# Designing a nanobody against a putative pterin-4-alpha-carbinolamine dehydratase

Target, from Shewanella sp.: MTALTQMKCEACQADAPKVTDAELAELIRMVPDWGVQVRDGIMQLERVYKFKNFKLAMAFTNKLADLAEEEFHHPGILTEWGKVTVTWWSHSIKGLHKNDFIMAAKTDQLLD

Starting nanobody (both chains are numbered sequentially): ELQLVESGGGLVQAGGSLTVSCAASGFIYDIVAMGWSRQAPGKERELVAAIFLEAYTNYADTVKGRFTISRDNAKNTLYLQMNSLKPEDTAMYYCAASNSYRYRDGLGDSAYWGQGTQVTVSG

Folding the sequences together gives this model.
């Protein structure tokens, strides 16, 4: 069984299919703390991480930025005092791809 | 604006069955999950069952094996089939819809609610 965190993001061309409802139901089990929601017609993954202060929230943000550059797949990040809100979706297909789940799982790992 | 209207509640004997329905109308574009919650007198509202999109279901432990949630997308109607009913199932049953779903805890924080339908289990 291959954990999402052991996978590499694949190239996601503009004509790549979005995950199906069946695939989404299976993948969401692997990232149980992430929510699936629709914004402006685009299905996205979102998680809010809580921290004791802004310094820790910013440290997490910087680790996430490094991960995004390494994988060349980039999230939405909103950093506030005591929390960071992270969203993943694939801009090229305007929706969810398996890559977004891979990145969500790797984002969780940044907590150590 | 989303409207949720429940129906099908009533009085039923312990051990009996009942189906409640929820008709959804209005703007449902952003909704990814629907479900049923219930509230007994003097108690807090609790999630009973949720359905994510069209395939994944989640149930409270107290109803697993007895209740079945389903959705008819053609009619925009959510159902809860309740079997082997117990007096403890007596409650107001509310239809809920949410623009988010999380595997760990089902419906997200942004749930919308209907008016409720009363289910009373005697005996």
């Amino acid at each position: 069984m291959t954990a999402l965190t052991q996978m590499k993001c694949e190239a996601c061309q503009a004509d790549a299919p979005k995950v199906t409802d069946a695939e989404l139901a299976e993948l969401i089990r692997m990232v149980p703390d992430w929510g699936v929601q629709v914004r402006d017609g685009i299905m996205q993954l979102e998680r809010v991480y809580k921290f004791k202060n802004f310094k820790l929230a910013m440290a997490f943000t910087n680790k996430l930025a490094d991960l995004a550059e390494e994988e060349f797949h980039h999230p939405g990040i909103l950093t506030e005092w005591g929390k960071v809100t992270v969203t993943w979706w694939s801009h090229s297909i305007k929706g969810l791809h398996k890559n977004d789940f891979i990145m969500a799982a790797k984002t969780d790992q940044l907590l150590d | 604006e989303l409207q949720l209207v429940e129906s099908g509640g009533g009085l039923v004997q312990a051990g009996g069955s009942l189906t409640v329905s929820c008709a959804a109308s209005g703007f449902i574009y952003d909704i990814v999950a629907m479900g049923w919650s219930r509230q007994a007198p003097g108690k807090e509202r609790e999630l009973v069952a949720a359905i994510f999109l069209e395939a994944y279901t989640n149930y409270a432990d107290t109803v697993k094996g007895r209740f079945t949630i389903s959705r008819d997308n053609a009619k925009n109607t959510l159902y809860l089939q309740m079997n082997s009913l117990k007096p403890e199932d007596t409650a107001m049953y509310y239809c809920a819809a949410s623009n988010s779903y999380r595997y760990r805890d089902g419906l997200g924080d942004s749930a919308y609610w209907g008016q409720g339908t009363q289910v009373t289990v005697s005996g």

The structures and binding effects described here may be plausible, but all are computed rather than measured.

## CDR3 and the neighbouring loops

Binder R104 lies against target P32 and D33, with a backbone hydrogen bond to P32 and a salt bridge to D33. What does R104K do?

It probably weakens binding, by the model, so the starting design remains the current lead. Lysine keeps the salt bridge but loses its hold on P32, suggesting that charge alone is not enough here.

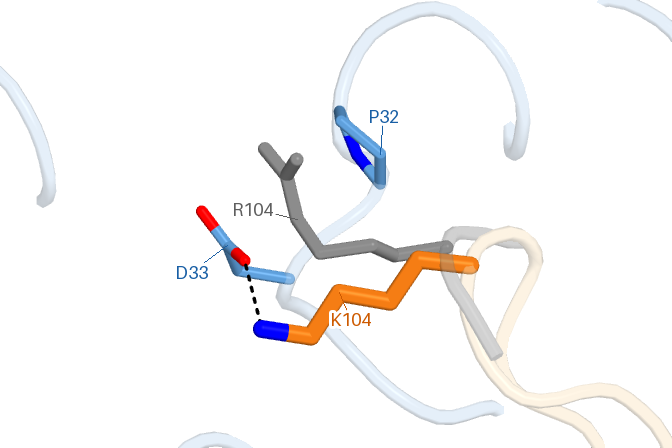
R104K beside target P32 and D33, with the old side chain gray, the new one orange and target residues blue. Here and below, any dashes link polar atoms that lie close in one sampled model; a bond that most other predictions lack is treated as absent in the text.

Binder V32 grazes target V36, V38 and M43, while binder N99 grazes the strand from V36 to V38. How do V32Q and N99M fare together?

Predicted binding is about the same, and neither is kept. Both longer side chains still only skim the target.

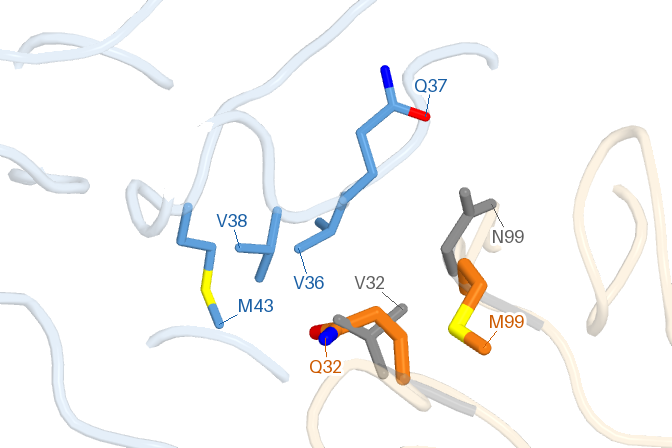
V32Q and N99M near target V36, Q37, V38 and M43.

Binder Y103 rests on target helix residues I28 and R29 and loop residue P32. What follows from Y103P?

The predicted effect is neutral, and the current lead stands. Proline retains I28 and P32 but loses R29, so that contact appears dispensable.

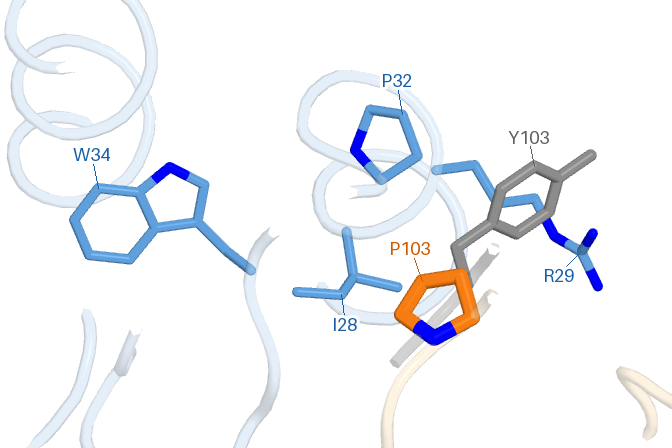
Y103P with target I28, R29, P32 and W34.

Binder D30 touches target V38. What if D30F accompanies Y103W, at the site facing target I28, R29 and P32?

The pair is predicted to impair binding severely and is dropped. The model finds no reliable placement for the nanobody. Larger rings may crowd the interface, but neither mutation can be singled out.

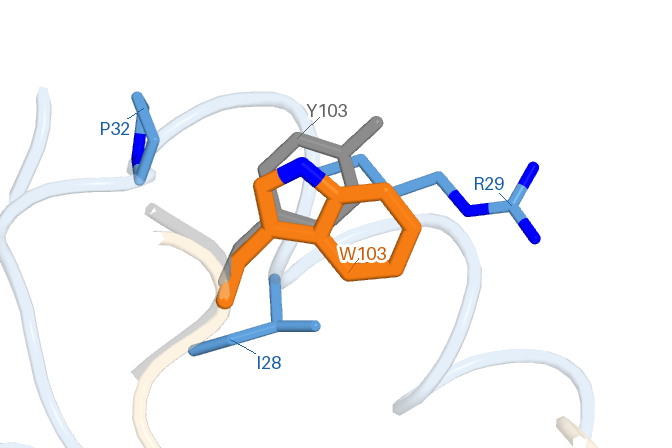
Y103W with target I28, R29 and P32.

Binder E54, in CDR2, brushes target D21, another acid. Does E54H matter?

Predicted binding hardly changes, so glutamate stays. Histidine makes no lasting target contact, which suggests a peripheral position.

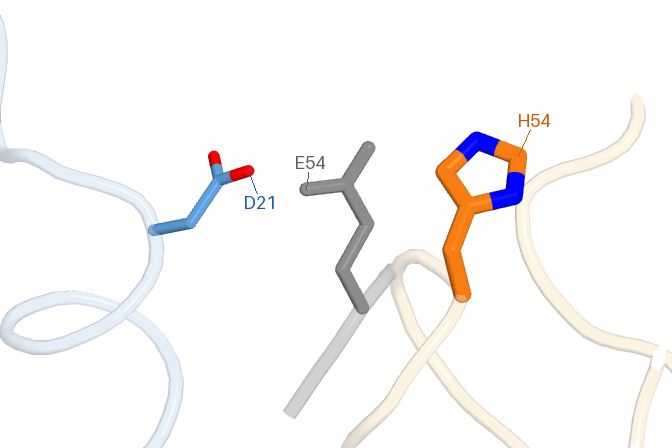
E54H near target D21.

## Along the target's strand

Binder V32 skims target V36, V38 and M43, binder S100 skims V36 and Q37, and binder Y103 covers I28, R29 and P32. What comes of combining V32I, S100Y and Y103P?

This design is predicted to bind more tightly and becomes the current lead. Isoleucine sits against target V36 and V38, tyrosine against G35 and Q37, and proline against I28, although binder R104 loses its backbone bond to P32. Fuller coverage of the strand is a likely reason, but this round cannot divide the credit.

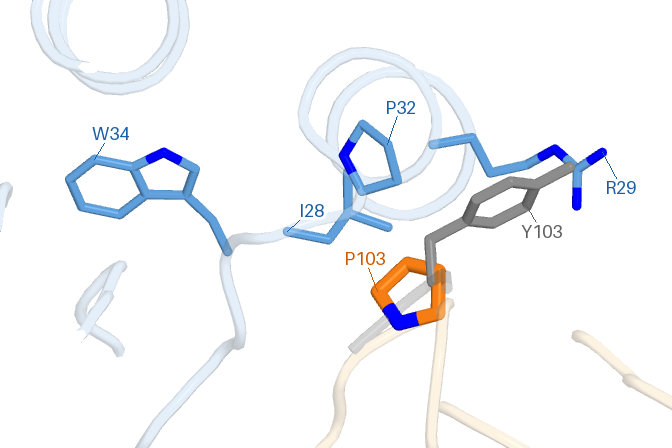
Y103P, one of this round's mutations, with target I28, R29, P32 and W34.

Binder Y29 has no stable target contact, while binder N99 hydrogen-bonds to target Q37 and pairs with the V38 backbone. What do Y29S and N99R do?

They are predicted to strengthen binding slightly, and both are carried forward. Serine also lacks a steady partner, and arginine keeps only the V38 bond. The contacts do not explain the gain.

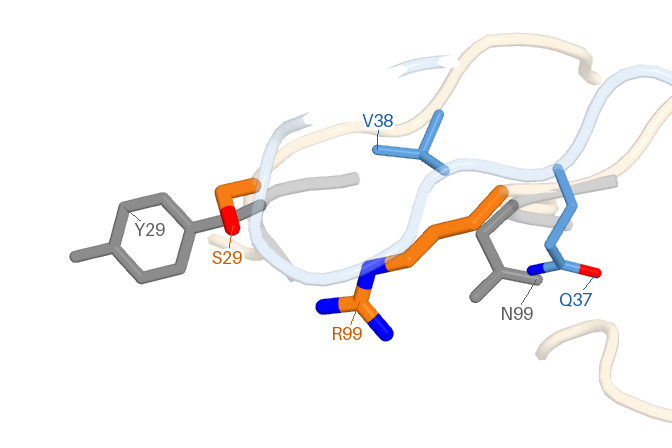
N99R and Y29S, with target Q37 and V38.

## The target's loop and helix

Binder R102 lies along target D33, W34 and G35. How does R102H compare?

It is about as likely to bind, by the model, and is not adopted. Histidine covers the same residues and adds a hydrogen bond to the D33 backbone, perhaps offset by shifts in CDR2 contacts.

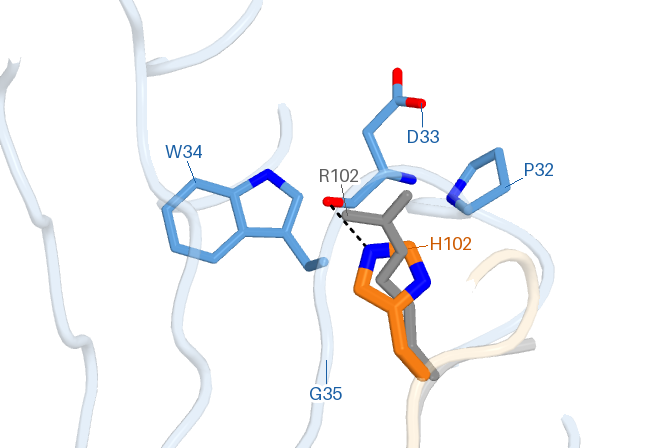
R102H with target P32, D33, W34 and G35.

Binder T57 only just reaches target R29. What is the effect of T57P?

Predicted binding stays level, and threonine remains. The proline's backbone gains a hydrogen bond to R29, a reminder that an added bond need not bring a net benefit.

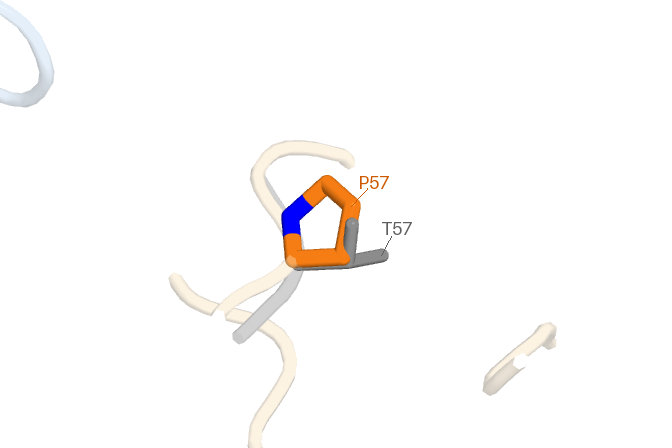
T57P, with no target residue near enough to draw.

Binder Y101 pairs backbone to backbone with target V36, and binder R104 touches P32 and forms a salt bridge with D33. What happens with Y101L and R104I?

The predicted effect is strongly negative, and both are discarded. Leucine preserves the backbone bond, but isoleucine loses the salt bridge and scarcely reaches the loop. Leaving D33 without this polar partner may be costly, though the missing tyrosine ring could also matter.

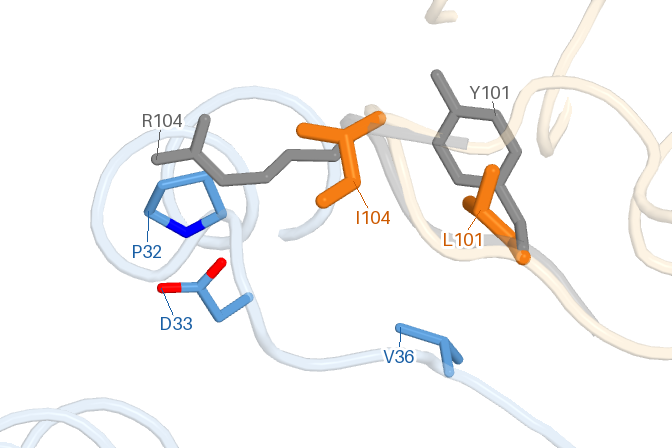
Y101L and R104I with target P32, D33 and V36.

On the target's helix, binder F52 contacts L24 and A25, and binder L53 contacts D21 and L24. What if they trade side chains, through F52L and L53F?

The swap is predicted to weaken binding and is set aside. The new phenylalanine also reaches target M43, but the leucine loses A25, and binder I32 slips off target V38. Where the hydrophobic bulk sits seems to matter, since its total is unchanged.

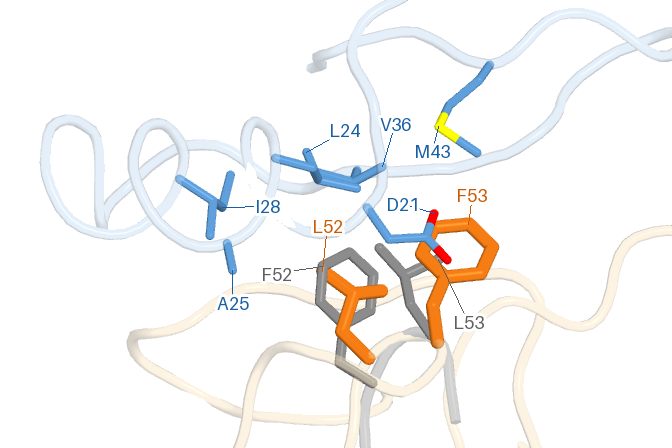
F52L and L53F with target D21, L24, A25, I28, V36 and M43.

## CDR1 and the patch around target V38

Binder D30 rests on target V38, while binder R104 meets P32 and pairs with the charge of D33. How do D30M and R104Y fare?

The design is far less likely to bind, by the model, and the current lead stands. Methionine spreads over target V38, G41 and M43, and tyrosine lies on P32 and D33. The lost salt bridge, or binder Y56's lost contacts with target D21 and A22, may outweigh the added packing.

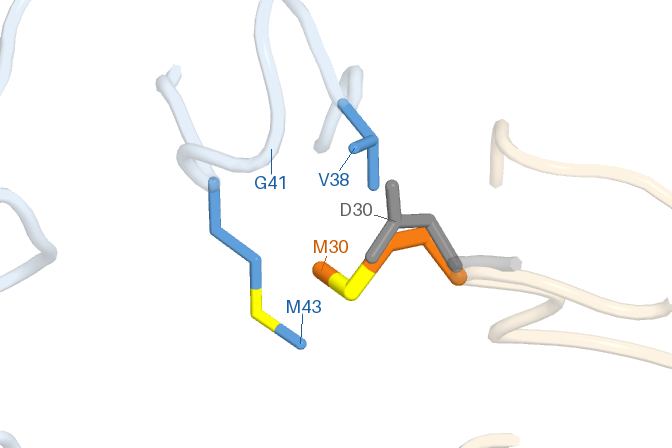
D30M with target V38, G41 and M43.

Binder I32 nestles against target V36 and V38. What does the reversion I32V do?

It is predicted to impair binding, so isoleucine stays. Valine only grazes V36, V38 and M43. Tested alone, this mutation suggests that isoleucine's extra carbon helps fill a hydrophobic gap.

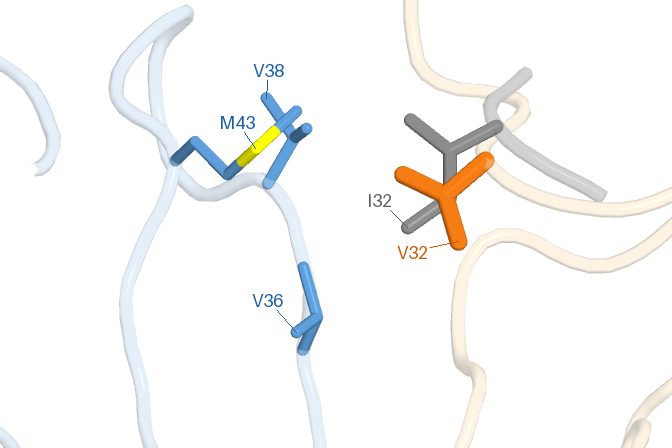
I32V with target V36, V38 and M43.

## CDR3 around target P32 and D33

Binder R102 still stretches across target D33, W34 and G35. What about R102S?

This mutation is predicted to improve binding and joins the current lead. Serine touches W34 and G35 only lightly, but binder P103 now meets target P32, and the backbone of binder R99 bonds to target Q37. A small residue may let CDR3 settle in a way that arginine and histidine do not.

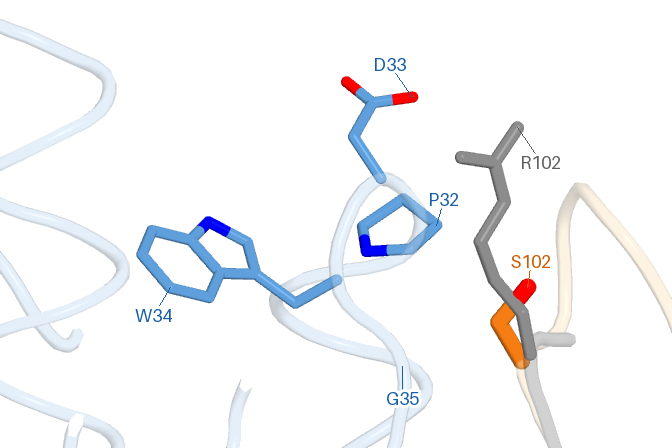
R102S with target P32, D33, W34 and G35.

Binder R104 keeps its salt bridge to target D33 and now also lies near target R47. What follows from R104N?

The design is predicted to bind slightly more tightly, and asparagine is kept. It rests on P32, restores the backbone bond there and hydrogen-bonds to D33, while binder S102 bonds to the backbone of target P32 and W34. A neutral polar group plausibly satisfies D33 without repelling R47.

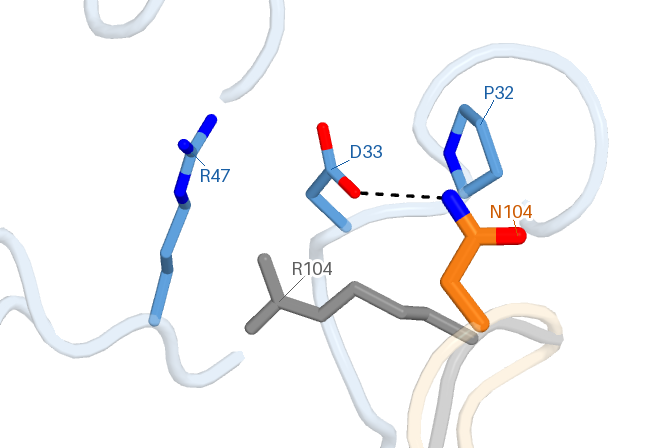
R104N with target P32, D33 and R47.

Binder P103 sits against target I28 and P32. What does restoring tyrosine, P103Y, do?

The predicted effect is negative, so proline remains. Tyrosine contacts R29 and P32 but gives up I28. The opposite exchange was neutral in the starting design, so proline's compact, rigid ring may matter only in the remodelled CDR3.

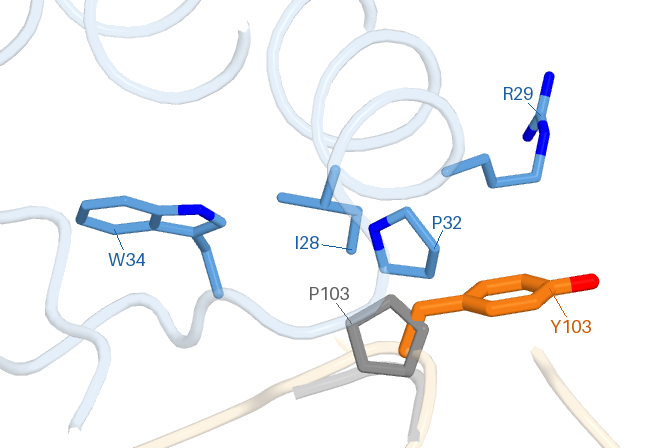
P103Y with target I28, R29, P32 and W34.

Binder D30 touches target V38, binder Y100 covers G35 and Q37, and binder N104 bonds to P32 and D33. What results from D30Q, Y100H and N104I together?

The design is predicted to bind much more weakly and is not kept. Glutamine adds contact with target G41, and histidine hydrogen-bonds to Q37 and the V36 backbone. Isoleucine lies on P32 and D33 without the hydrogen bonds, a plausible cause that this round does not isolate.

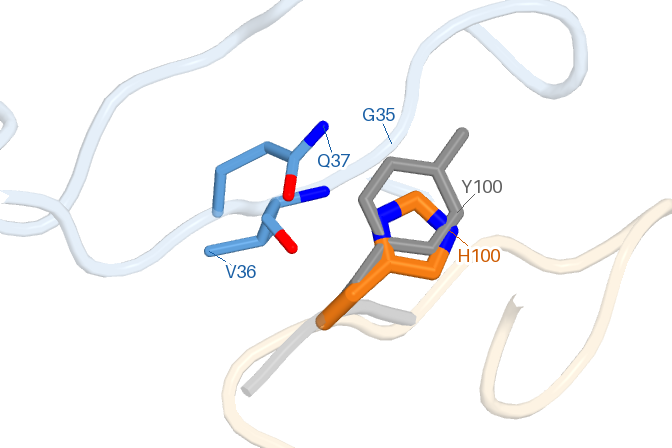
Y100H with target G35, V36 and Q37.

## The whole interface

The best design carries Y29S, V32I, N99R, S100Y, R102S, Y103P and R104N. It is predicted to bind far more tightly than the start, through a confidently modelled interface.

Its sequence: ELQLVESGGGLVQAGGSLTVSCAASGFISDIIAMGWSRQAPGKERELVAAIFLEAYTNYADTVKGRFTISRDNAKNTLYLQMNSLKPEDTAMYYCAASRYYSPNDGLGDSAYWGQGTQVTVSG

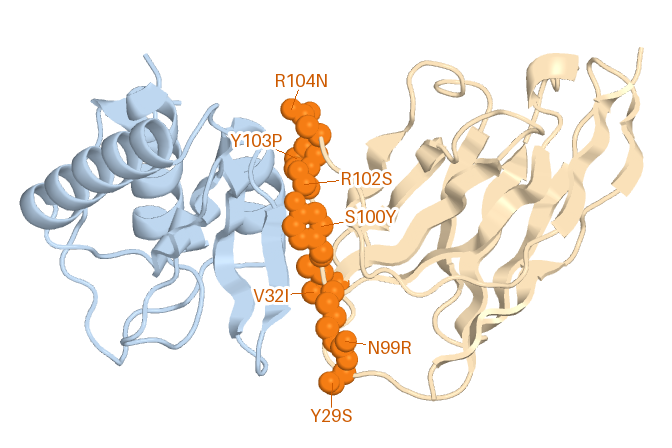
The final complex, with the target pale blue, the binder pale orange and side chains that differ from the start as orange spheres.

The predictions favor a binder that pairs with the target's strand and packs around it. Binder R99 and Y101 supply backbone bonds to target V38 and V36, while the ring of binder Y100 covers G35 and Q37. At binder position 32, isoleucine is preferred to the shorter valine against target V36 and V38. Binder F52, L53 and Y56 cover the helix from D21 to A25, with the aromatic ring better placed at 52 than at 53.

At the target's loop, the predictions favor compact binder residues: serine at 102, proline at 103 and, at 104, a polar partner for target D33 such as asparagine. They argue against bulk at 102 and probably against lysine at 104. Every design that replaces binder D30, or puts isoleucine or tyrosine at 104, is predicted to bind much more weakly. Those mutations are best avoided, although each is tried only alongside others.